A binder for this peptidyl-prolyl cis-trans isomerase faces a mixed surface: a hydrophobic pocket bordered by charged side chains and exposed backbone. Covering it displaces water from both kinds of group, and buried polar atoms generally need new partners. All structures and binding outcomes described here were computed, not measured.

Target sequence: MSRVFFDITQSGSSLGRIEFLLYDKVVPRTAKNFQQLCETKMYKNSKFHRVIKSFMIQGGDYTNHNGTGGRSIYGEKFNDENFDLKHDKPFLLSMANAGRNTNGSQFFITTVNTPHLNGKHVVFGEVTSGMDVVRKIEGTQTDRSDKPLADVIVSDCGNL

Starting design, an 80-residue minibinder: MKEELSDDELLDILQEELREDIPIPDDFDDYAEFFSEAFKVMRIINKRDPGDIEKMREVLREAGGDPEKIKELRKKYEKQ

Predicted starting complex, target first:
């Protein structure tokens, strides 16, 4: 199973490193997409553009930085691979989308159980280190649209 | 005097209502907006009438999973 990382900054200061384990054996296409976007530094300088306390933190829009963009390594979008894995704990990686079969590069990291998303979003990995960094991001101040008041930036990403 | 419910308790209430009666938007942006607005309304109710779970459930059922409806209800409660 692939291992990747994000280094996180806010207001020029490091919040720490998040490390992920990707579930290549269960969702190889979805895992490969995220791994390649990390390896090729596409997520570098992207933001966590939506943060909702008691739910999740969302990022991965490396083209528009506001939730309207991003692309997969396969093209603009790719199909939902399967829904075998469930949103049954915090600190899972799952694909954001605009409905069925619209996976691009945007993802979210859960901070609670989100079972209502089962069958609608493809779970493809988990946080293995830096849960405290995820909690720091979750706790950041946000505007009325859940956008962090100070940008939370992936300052670097890659393979472990 | 009743105490305000914790965020974990509010989450449990929201998740129960979503499981039983409320259709979940397919679009993640719509779901996230609904969730965020619903939590805001629940927190307003919780502060004003600590522990009034039935009021929270009534508002969630009235909204029916619609982000625009729950936003209208949030604005209504903010004005009281």
């Amino acid at each position: 199973m692939s291992r990747v990382f994000f280094d996180i900054t806010q207001s020029g200061s490091s919040l720490g490193r998040i490390e992920f384990l990707l579930y290549d054996k269960v969702v190889p296409r979805t895992a490969k997409n995220f791994q390649q976007l990390c390896e090729t530094k596409m997520y570098k300088n992207s933001k966590f553009h939506r943060v909702i306390k008691s739910f999740m933190i969302q990022g991965g829009d490396y083209t528009n930085h506001n939730g309207t963009g991003g692309r997969s390594i396969y093209g603009e979008k790719f199909n939902d691979e399967n829904f075998d894995l469930k949103h049954d704990k915090p600190f899972l990686l799952s694909m954001a989308n605009a409905g069925r079969n619209t996976n691009g590069s945007q993802f979210f990291i859960t901070t609670v159980n989100t079972p209502h998303l089962n069958g609608k979003h493809v779970v493809f990995g988990e946080v293995t280190s830096g849960m405290d960094v995820v909690r720091k991001i979750e706790g950041t101040q946000t505007d009325r649209s859940d956008k962090p008041l100070a940008d939370v930036i992936v300052s670097d990403c890659g393979n472990l | 005097m009743k105490e305000e419910l914790s965020d974990d308790e509010l989450l449990d209430i929201l998740q129960e209502e979503l499981r039983e009666d409320i259709p979940i938007p397919d679009d993640f942006d719509d779901y996230a907006e609904f969730f965020s607005e619903a939590f805001k309304v629940m927190r307003i109710i919780n502060k004003r009438d600590p522990g009034d779970i039935e009021k929270m459930r009534e508002v969630l059922r009235e909204a029916g999973g619609d982000p625009e409806k729950i936003k209208e209800l949030r604005k209504k409660y903010e004005k009281q």

The binder met the site with its first two helices and the loop between them. Below, target residues are always labelled as such, and all others belong to the binder.

## Candidate 1

I24L+D27E+F28M+S36Y altered the loop and helix 2. F28 had filled the pocket formed by target F55, M56, Q58, A96, F108 and H121. I24 had rested on target H116 and K120, D27 on target A98, and S36 on target I52, with a hydrogen bond to target D146.

Predicted binding was greatly reduced from the start, and the binder could not be placed reliably. Losing the pocket's aromatic ring is a plausible cause, though any of the four mutations could have contributed.

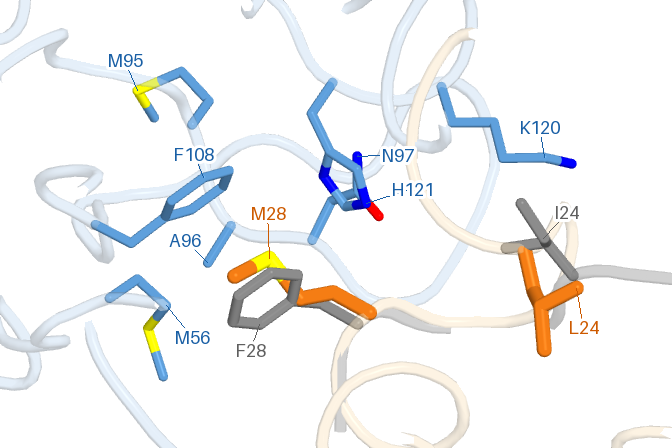
F28M and I24L overlaid on the earlier pose near target M56, F108 and K120, with old side chains gray, new ones orange and target residues blue. Each close-up shows one of several predicted models, with close polar atoms joined by dashes; the text counts only contacts that most of the models share.

## Candidate 2

Y31S+F35M replaced two aromatics on helix 2: Y31 had lain against target F55 and L117, and F35 against target I52 and F55. The candidate came out far behind in the prediction, with no dependable pose. Serine probably left too little side chain to cover this hydrophobic patch, and F35M may have added to the loss.

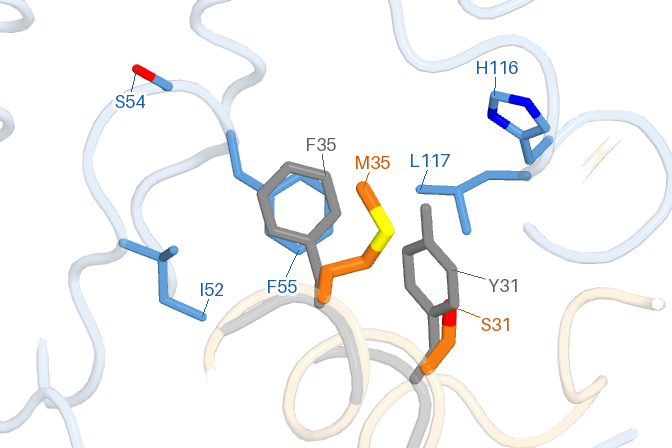
Y31S and F35M overlaid on the earlier pose beside target I52, F55 and L117.

## Candidate 3

F28T+F39P changed the pocket residue and a helix 2 contact with target S54. Predicted affinity was much lower, and the placement uncertain. Threonine is likely too small for the pocket, while proline, lacking a backbone NH, may have distorted the helix.

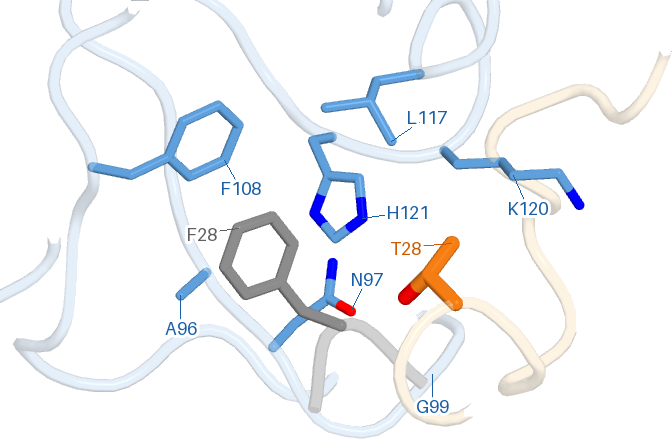
F28T overlaid on the earlier pose among target A96, F108 and H121.

## Candidate 4

R19M replaced a helix 1 arginine that had only grazed target H116. Predicted binding was improved, making this the best design so far. M19 lay against both target P115 and H116, suggesting that a flexible, uncharged side chain suited those rings better than a charged one.

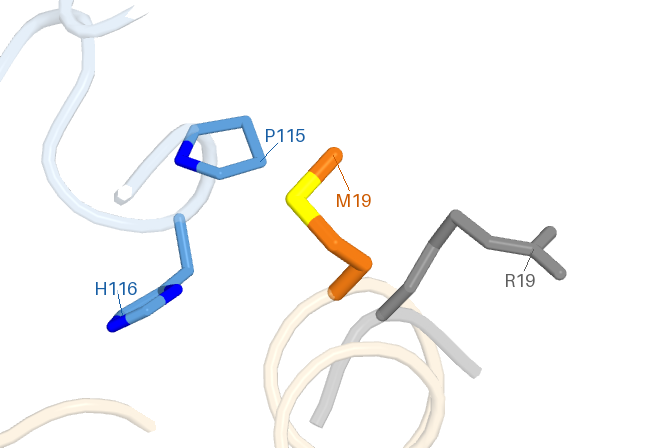
R19M beside target P115 and H116.

## Candidate 5

With M19 carried forward, L18F+D26P+D29N+F35I came next. L18 had touched target H116, and F35 target F55, while D26 and D29 had formed salt bridges with target K120 and R50, respectively. The set was predicted to impair binding severely. No reliable pose emerged, perhaps because both acidic partners of the basic rim were gone.

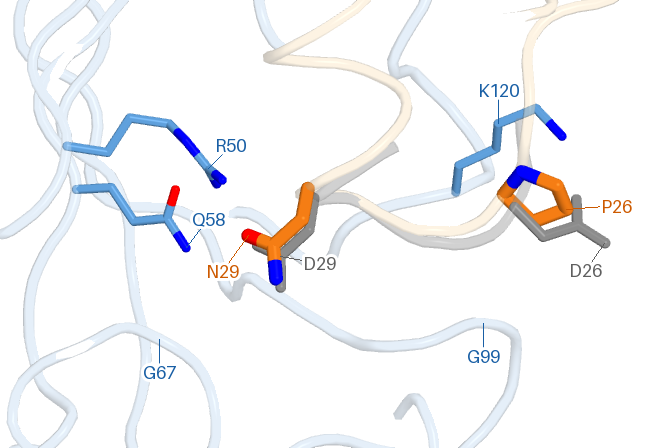
D26P and D29N overlaid on the earlier pose near target R50 and K120.

## Candidate 6

In L18M+I24D+D29G+D52N, three positions were at the interface: L18 by target H116, I24 by target H116 and K120, and D29 by target R50. Predicted affinity fell sharply, and the pose was unresolved. Likely costs included a charge at a hydrophobic contact, a lost salt bridge and a helix loosened by glycine.

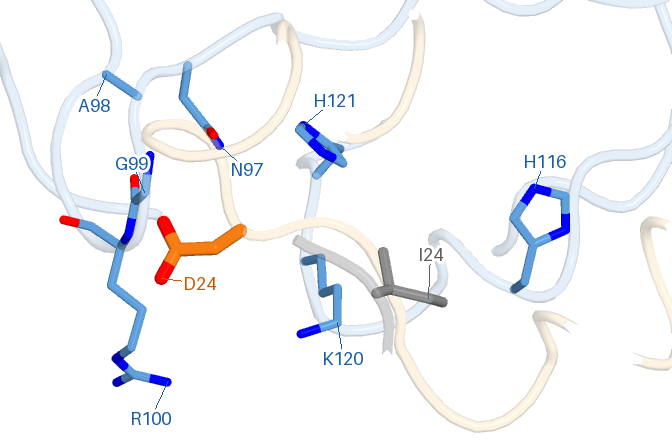
I24D overlaid on the earlier pose near target H116 and K120.

## Candidate 7

D7E+D49H+A63G+G64N changed residues in helix 1, helix 3 and loops, none in steady contact with the target. It came out ahead in the prediction, and all four mutations were kept. The new residues made no lasting contacts either, so the interface did not explain the gain.

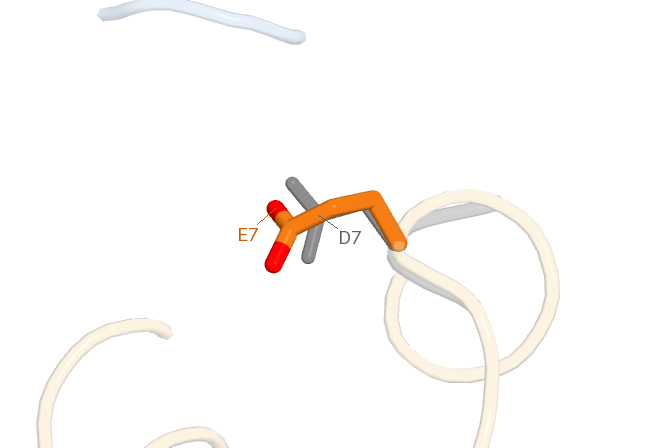
D7E, with no target residue close enough to draw.

## Candidate 8

D26K+A32V reversed the charge facing target K120 and enlarged a helix 2 alanine lying on target R50. Predicted binding was greatly reduced. K26 merely brushed target N97 and G99. V32 reached target R50, I52, F55 and M56, but F28 lost target F55 and S36 lost target I52. Valine may have gained contacts by crowding its neighbours, compounding the lost salt bridge.

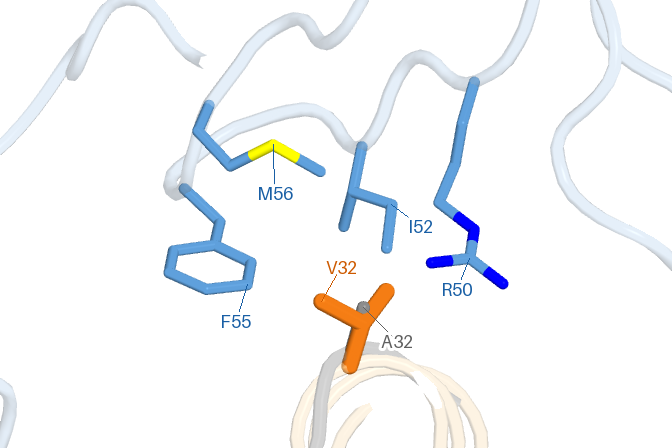
A32V among target R50, I52, F55 and M56.

## Candidate 9

I13V shortened a helix 1 residue outside the interface. Predicted binding was essentially unchanged, consistent with valine also making no steady contact, and the mutation was not kept.

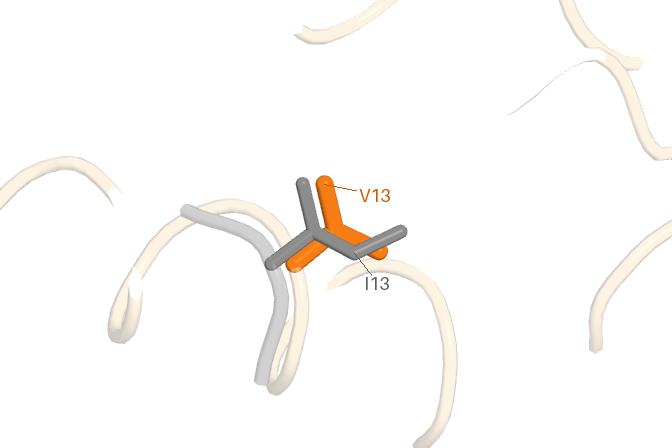
I13V, with no target residue near enough to show.

## Candidate 10

Q15L+D26N+D27T+F35M spanned the interface. Q15, on helix 1, had touched target H116 and hydrogen-bonded to the backbone of target N113. D26 had paired with target K120, D27 had met target A98, and F35 target I52 and F55. Predicted affinity was far lower, without a trustworthy pose. Leucine's side chain cannot hydrogen-bond and asparagine cannot form a salt bridge, so two polar anchors were probably lost together.

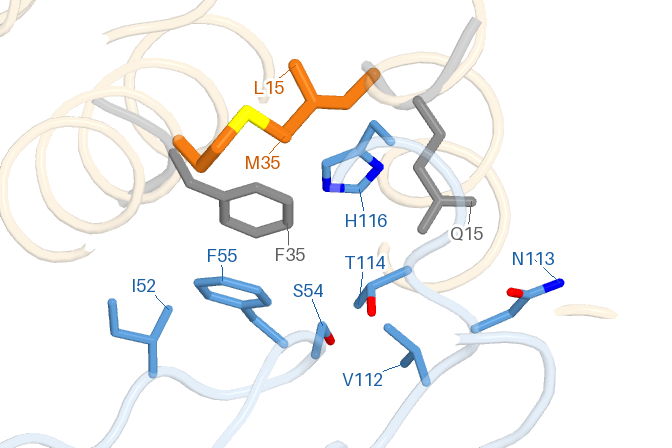
F35M and Q15L overlaid on the earlier pose near target I52, F55, N113 and H116.

## Candidate 11

I24Q put an amide where the loop's isoleucine had rested on target H116 and K120. Predicted binding was reduced. Q24 still touched target H116 and gained a hydrogen bond to its backbone, but lost target K120. The new bond apparently did not repay the lost nonpolar packing and the cost of stripping water from an amide.

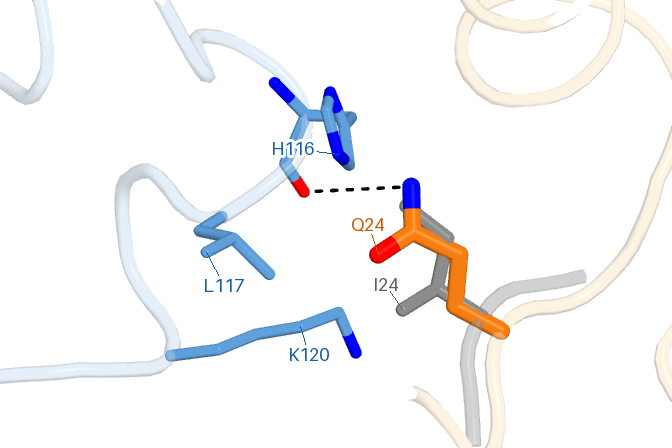
I24Q beside target H116, L117 and K120.

## Candidate 12

Y31W+E37K altered helix 2. Y31 had contacted target F55, H116 and L117, hydrogen-bonding to the histidine, while E37 had scarcely reached target R144. The pair fell far behind in the prediction. W31 kept the same neighbours without the hydrogen bond, K37 had no steady partner, and D26 gained a backbone hydrogen bond to target G99. These contacts did not readily explain so large a drop, though tryptophan's bulk or the charge reversal might.

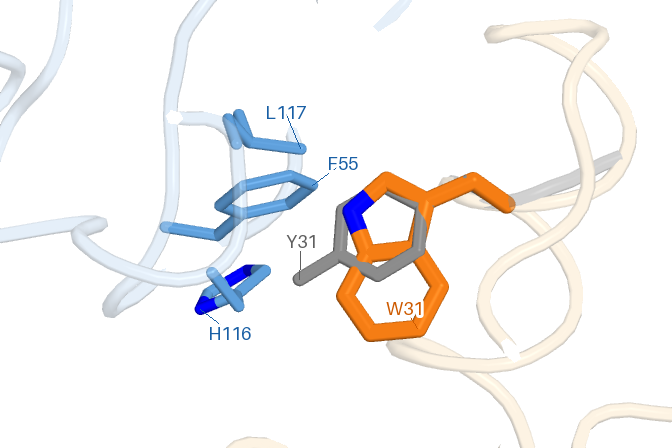
Y31W against target F55, H116 and L117.

## Candidate 13

D29Y+F39D replaced the salt-bridge partner of target R50 and the ring lying on target S54. This was predicted to impair binding greatly. Y29 still touched target R50 and hydrogen-bonded to it through its own backbone, while D39 made no steady contact. Neutral contacts probably could not replace the charge pair, although F39D may have shared the blame.

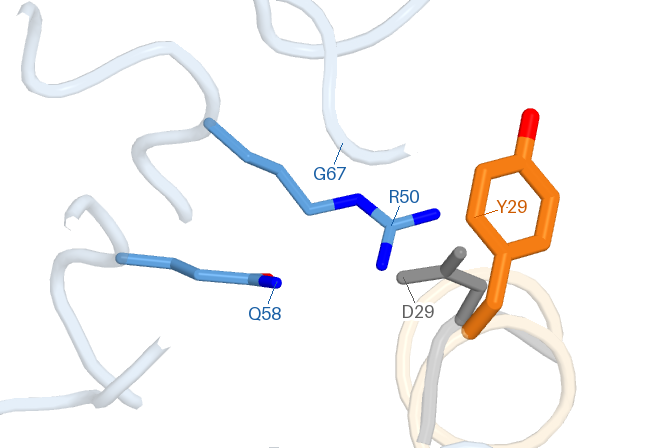
D29Y near target R50, Q58 and G67.

## Candidate 14

M19W+D26S+F28L+D29E changed the contact with target P115 and H116, both salt-bridging aspartates and the pocket residue. Predicted affinity was much lower, and the binder shifted. W19 retained only target P115. S26 touched target K120 without a salt bridge, whereas E29 kept the bridge to target R50. L28 stayed in the pocket but lost target Q58 and a backbone hydrogen bond to target N97.

Helix 1 gave up contacts with target V112, N113 and H116 for target K53 and S54. A smaller anchor combined with a bulkier rim residue may have tipped the binder.

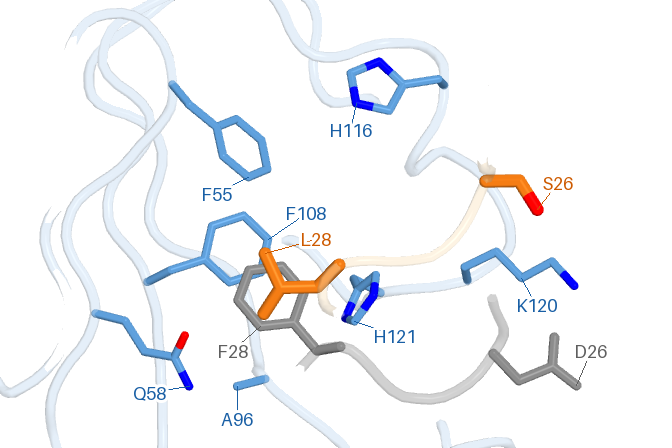
F28L and D26S near target F55, F108, K120 and H121.

## Candidate 15

I22V+Y31F trimmed a loop residue with no steady contact and removed the hydroxyl from Y31, which had hydrogen-bonded to target H116. Predicted affinity was higher, and both mutations joined the best design so far. F31 kept target F55, H116 and L117 as neighbours, while V22 remained off the interface. The hydrogen bond thus seemed dispensable and a plain phenyl ring sufficient, though neither mutation was tested alone.

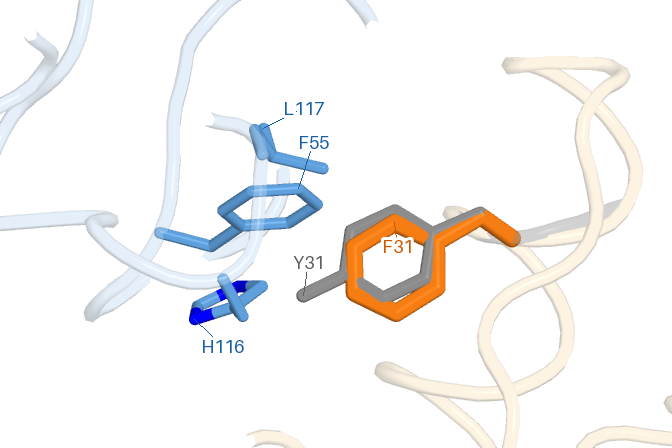
Y31F against target F55, H116 and L117.

## Candidate 16

I44S made a helix 2 position outside the interface polar. The candidate came out about level in the prediction and was not kept. Serine likewise found no steady target partner.

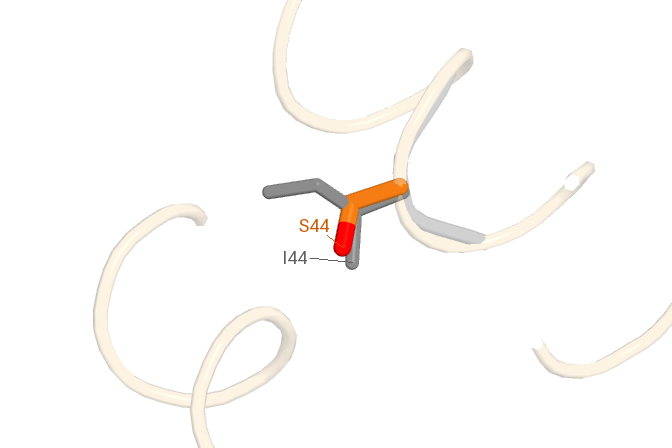
I44S, with no target residue within drawing range.

## Candidate 17

E33R+D52N removed two acids, in helix 2 and a loop, that had no steady target contacts. Predicted binding was about the same, and neither mutation was retained. R33 just reached target R50, and D29 lost a hydrogen bond to target Q58, suggesting that this bond mattered little.

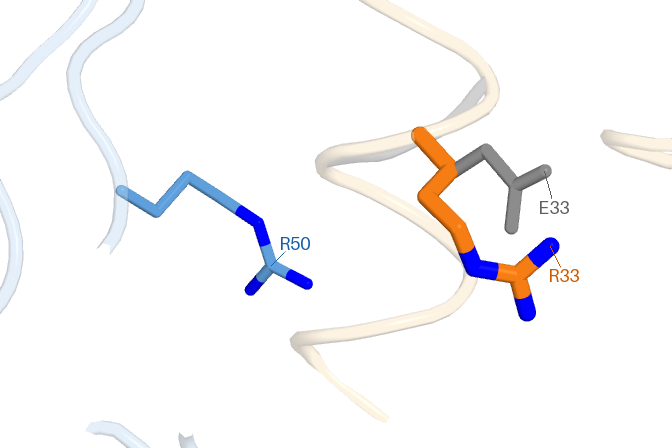
E33R near target R50.

## What this target wants

The best design overall was candidate 15, carrying D7E+R19M+I22V+Y31F+D49H+A63G+G64N. Its predicted binding was far better than the starting design's, and its interface was modelled with confidence.

Final sequence: MKEELSEDELLDILQEELMEDVPIPDDFDDFAEFFSEAFKVMRIINKRHPGDIEKMREVLREGNGDPEKIKELRKKYEKQ

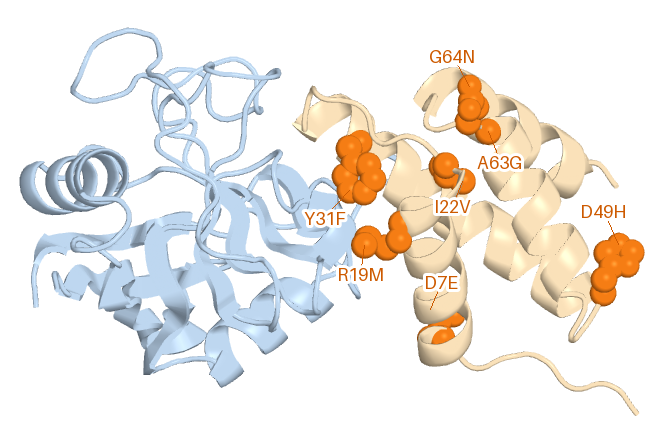
The final complex, with the target pale blue, the binder pale orange and side chains that differ from the start as orange spheres.

The predictions favored phenylalanine at position 28 in the pocket, flanked by F31 and F35 over target F55. Around target P115, H116 and K120, they favored nonpolar side chains at 18, 19 and 24. The evidence was cleanest for methionine at 19 and isoleucine at 24, each tested by a single mutation. On the polar rim, the favored designs kept D26 and D29 opposite target K120 and R50, with Q15, S36 and K40 hydrogen-bonding to target N113, D146 and R144, respectively.

The predictions argued against a polar residue at 24. Less certainly, because these mutations came in groups, they also argued against shrinking the pocket residue, removing either salt bridge, enlarging A32, or placing a very small or very bulky side chain at 31.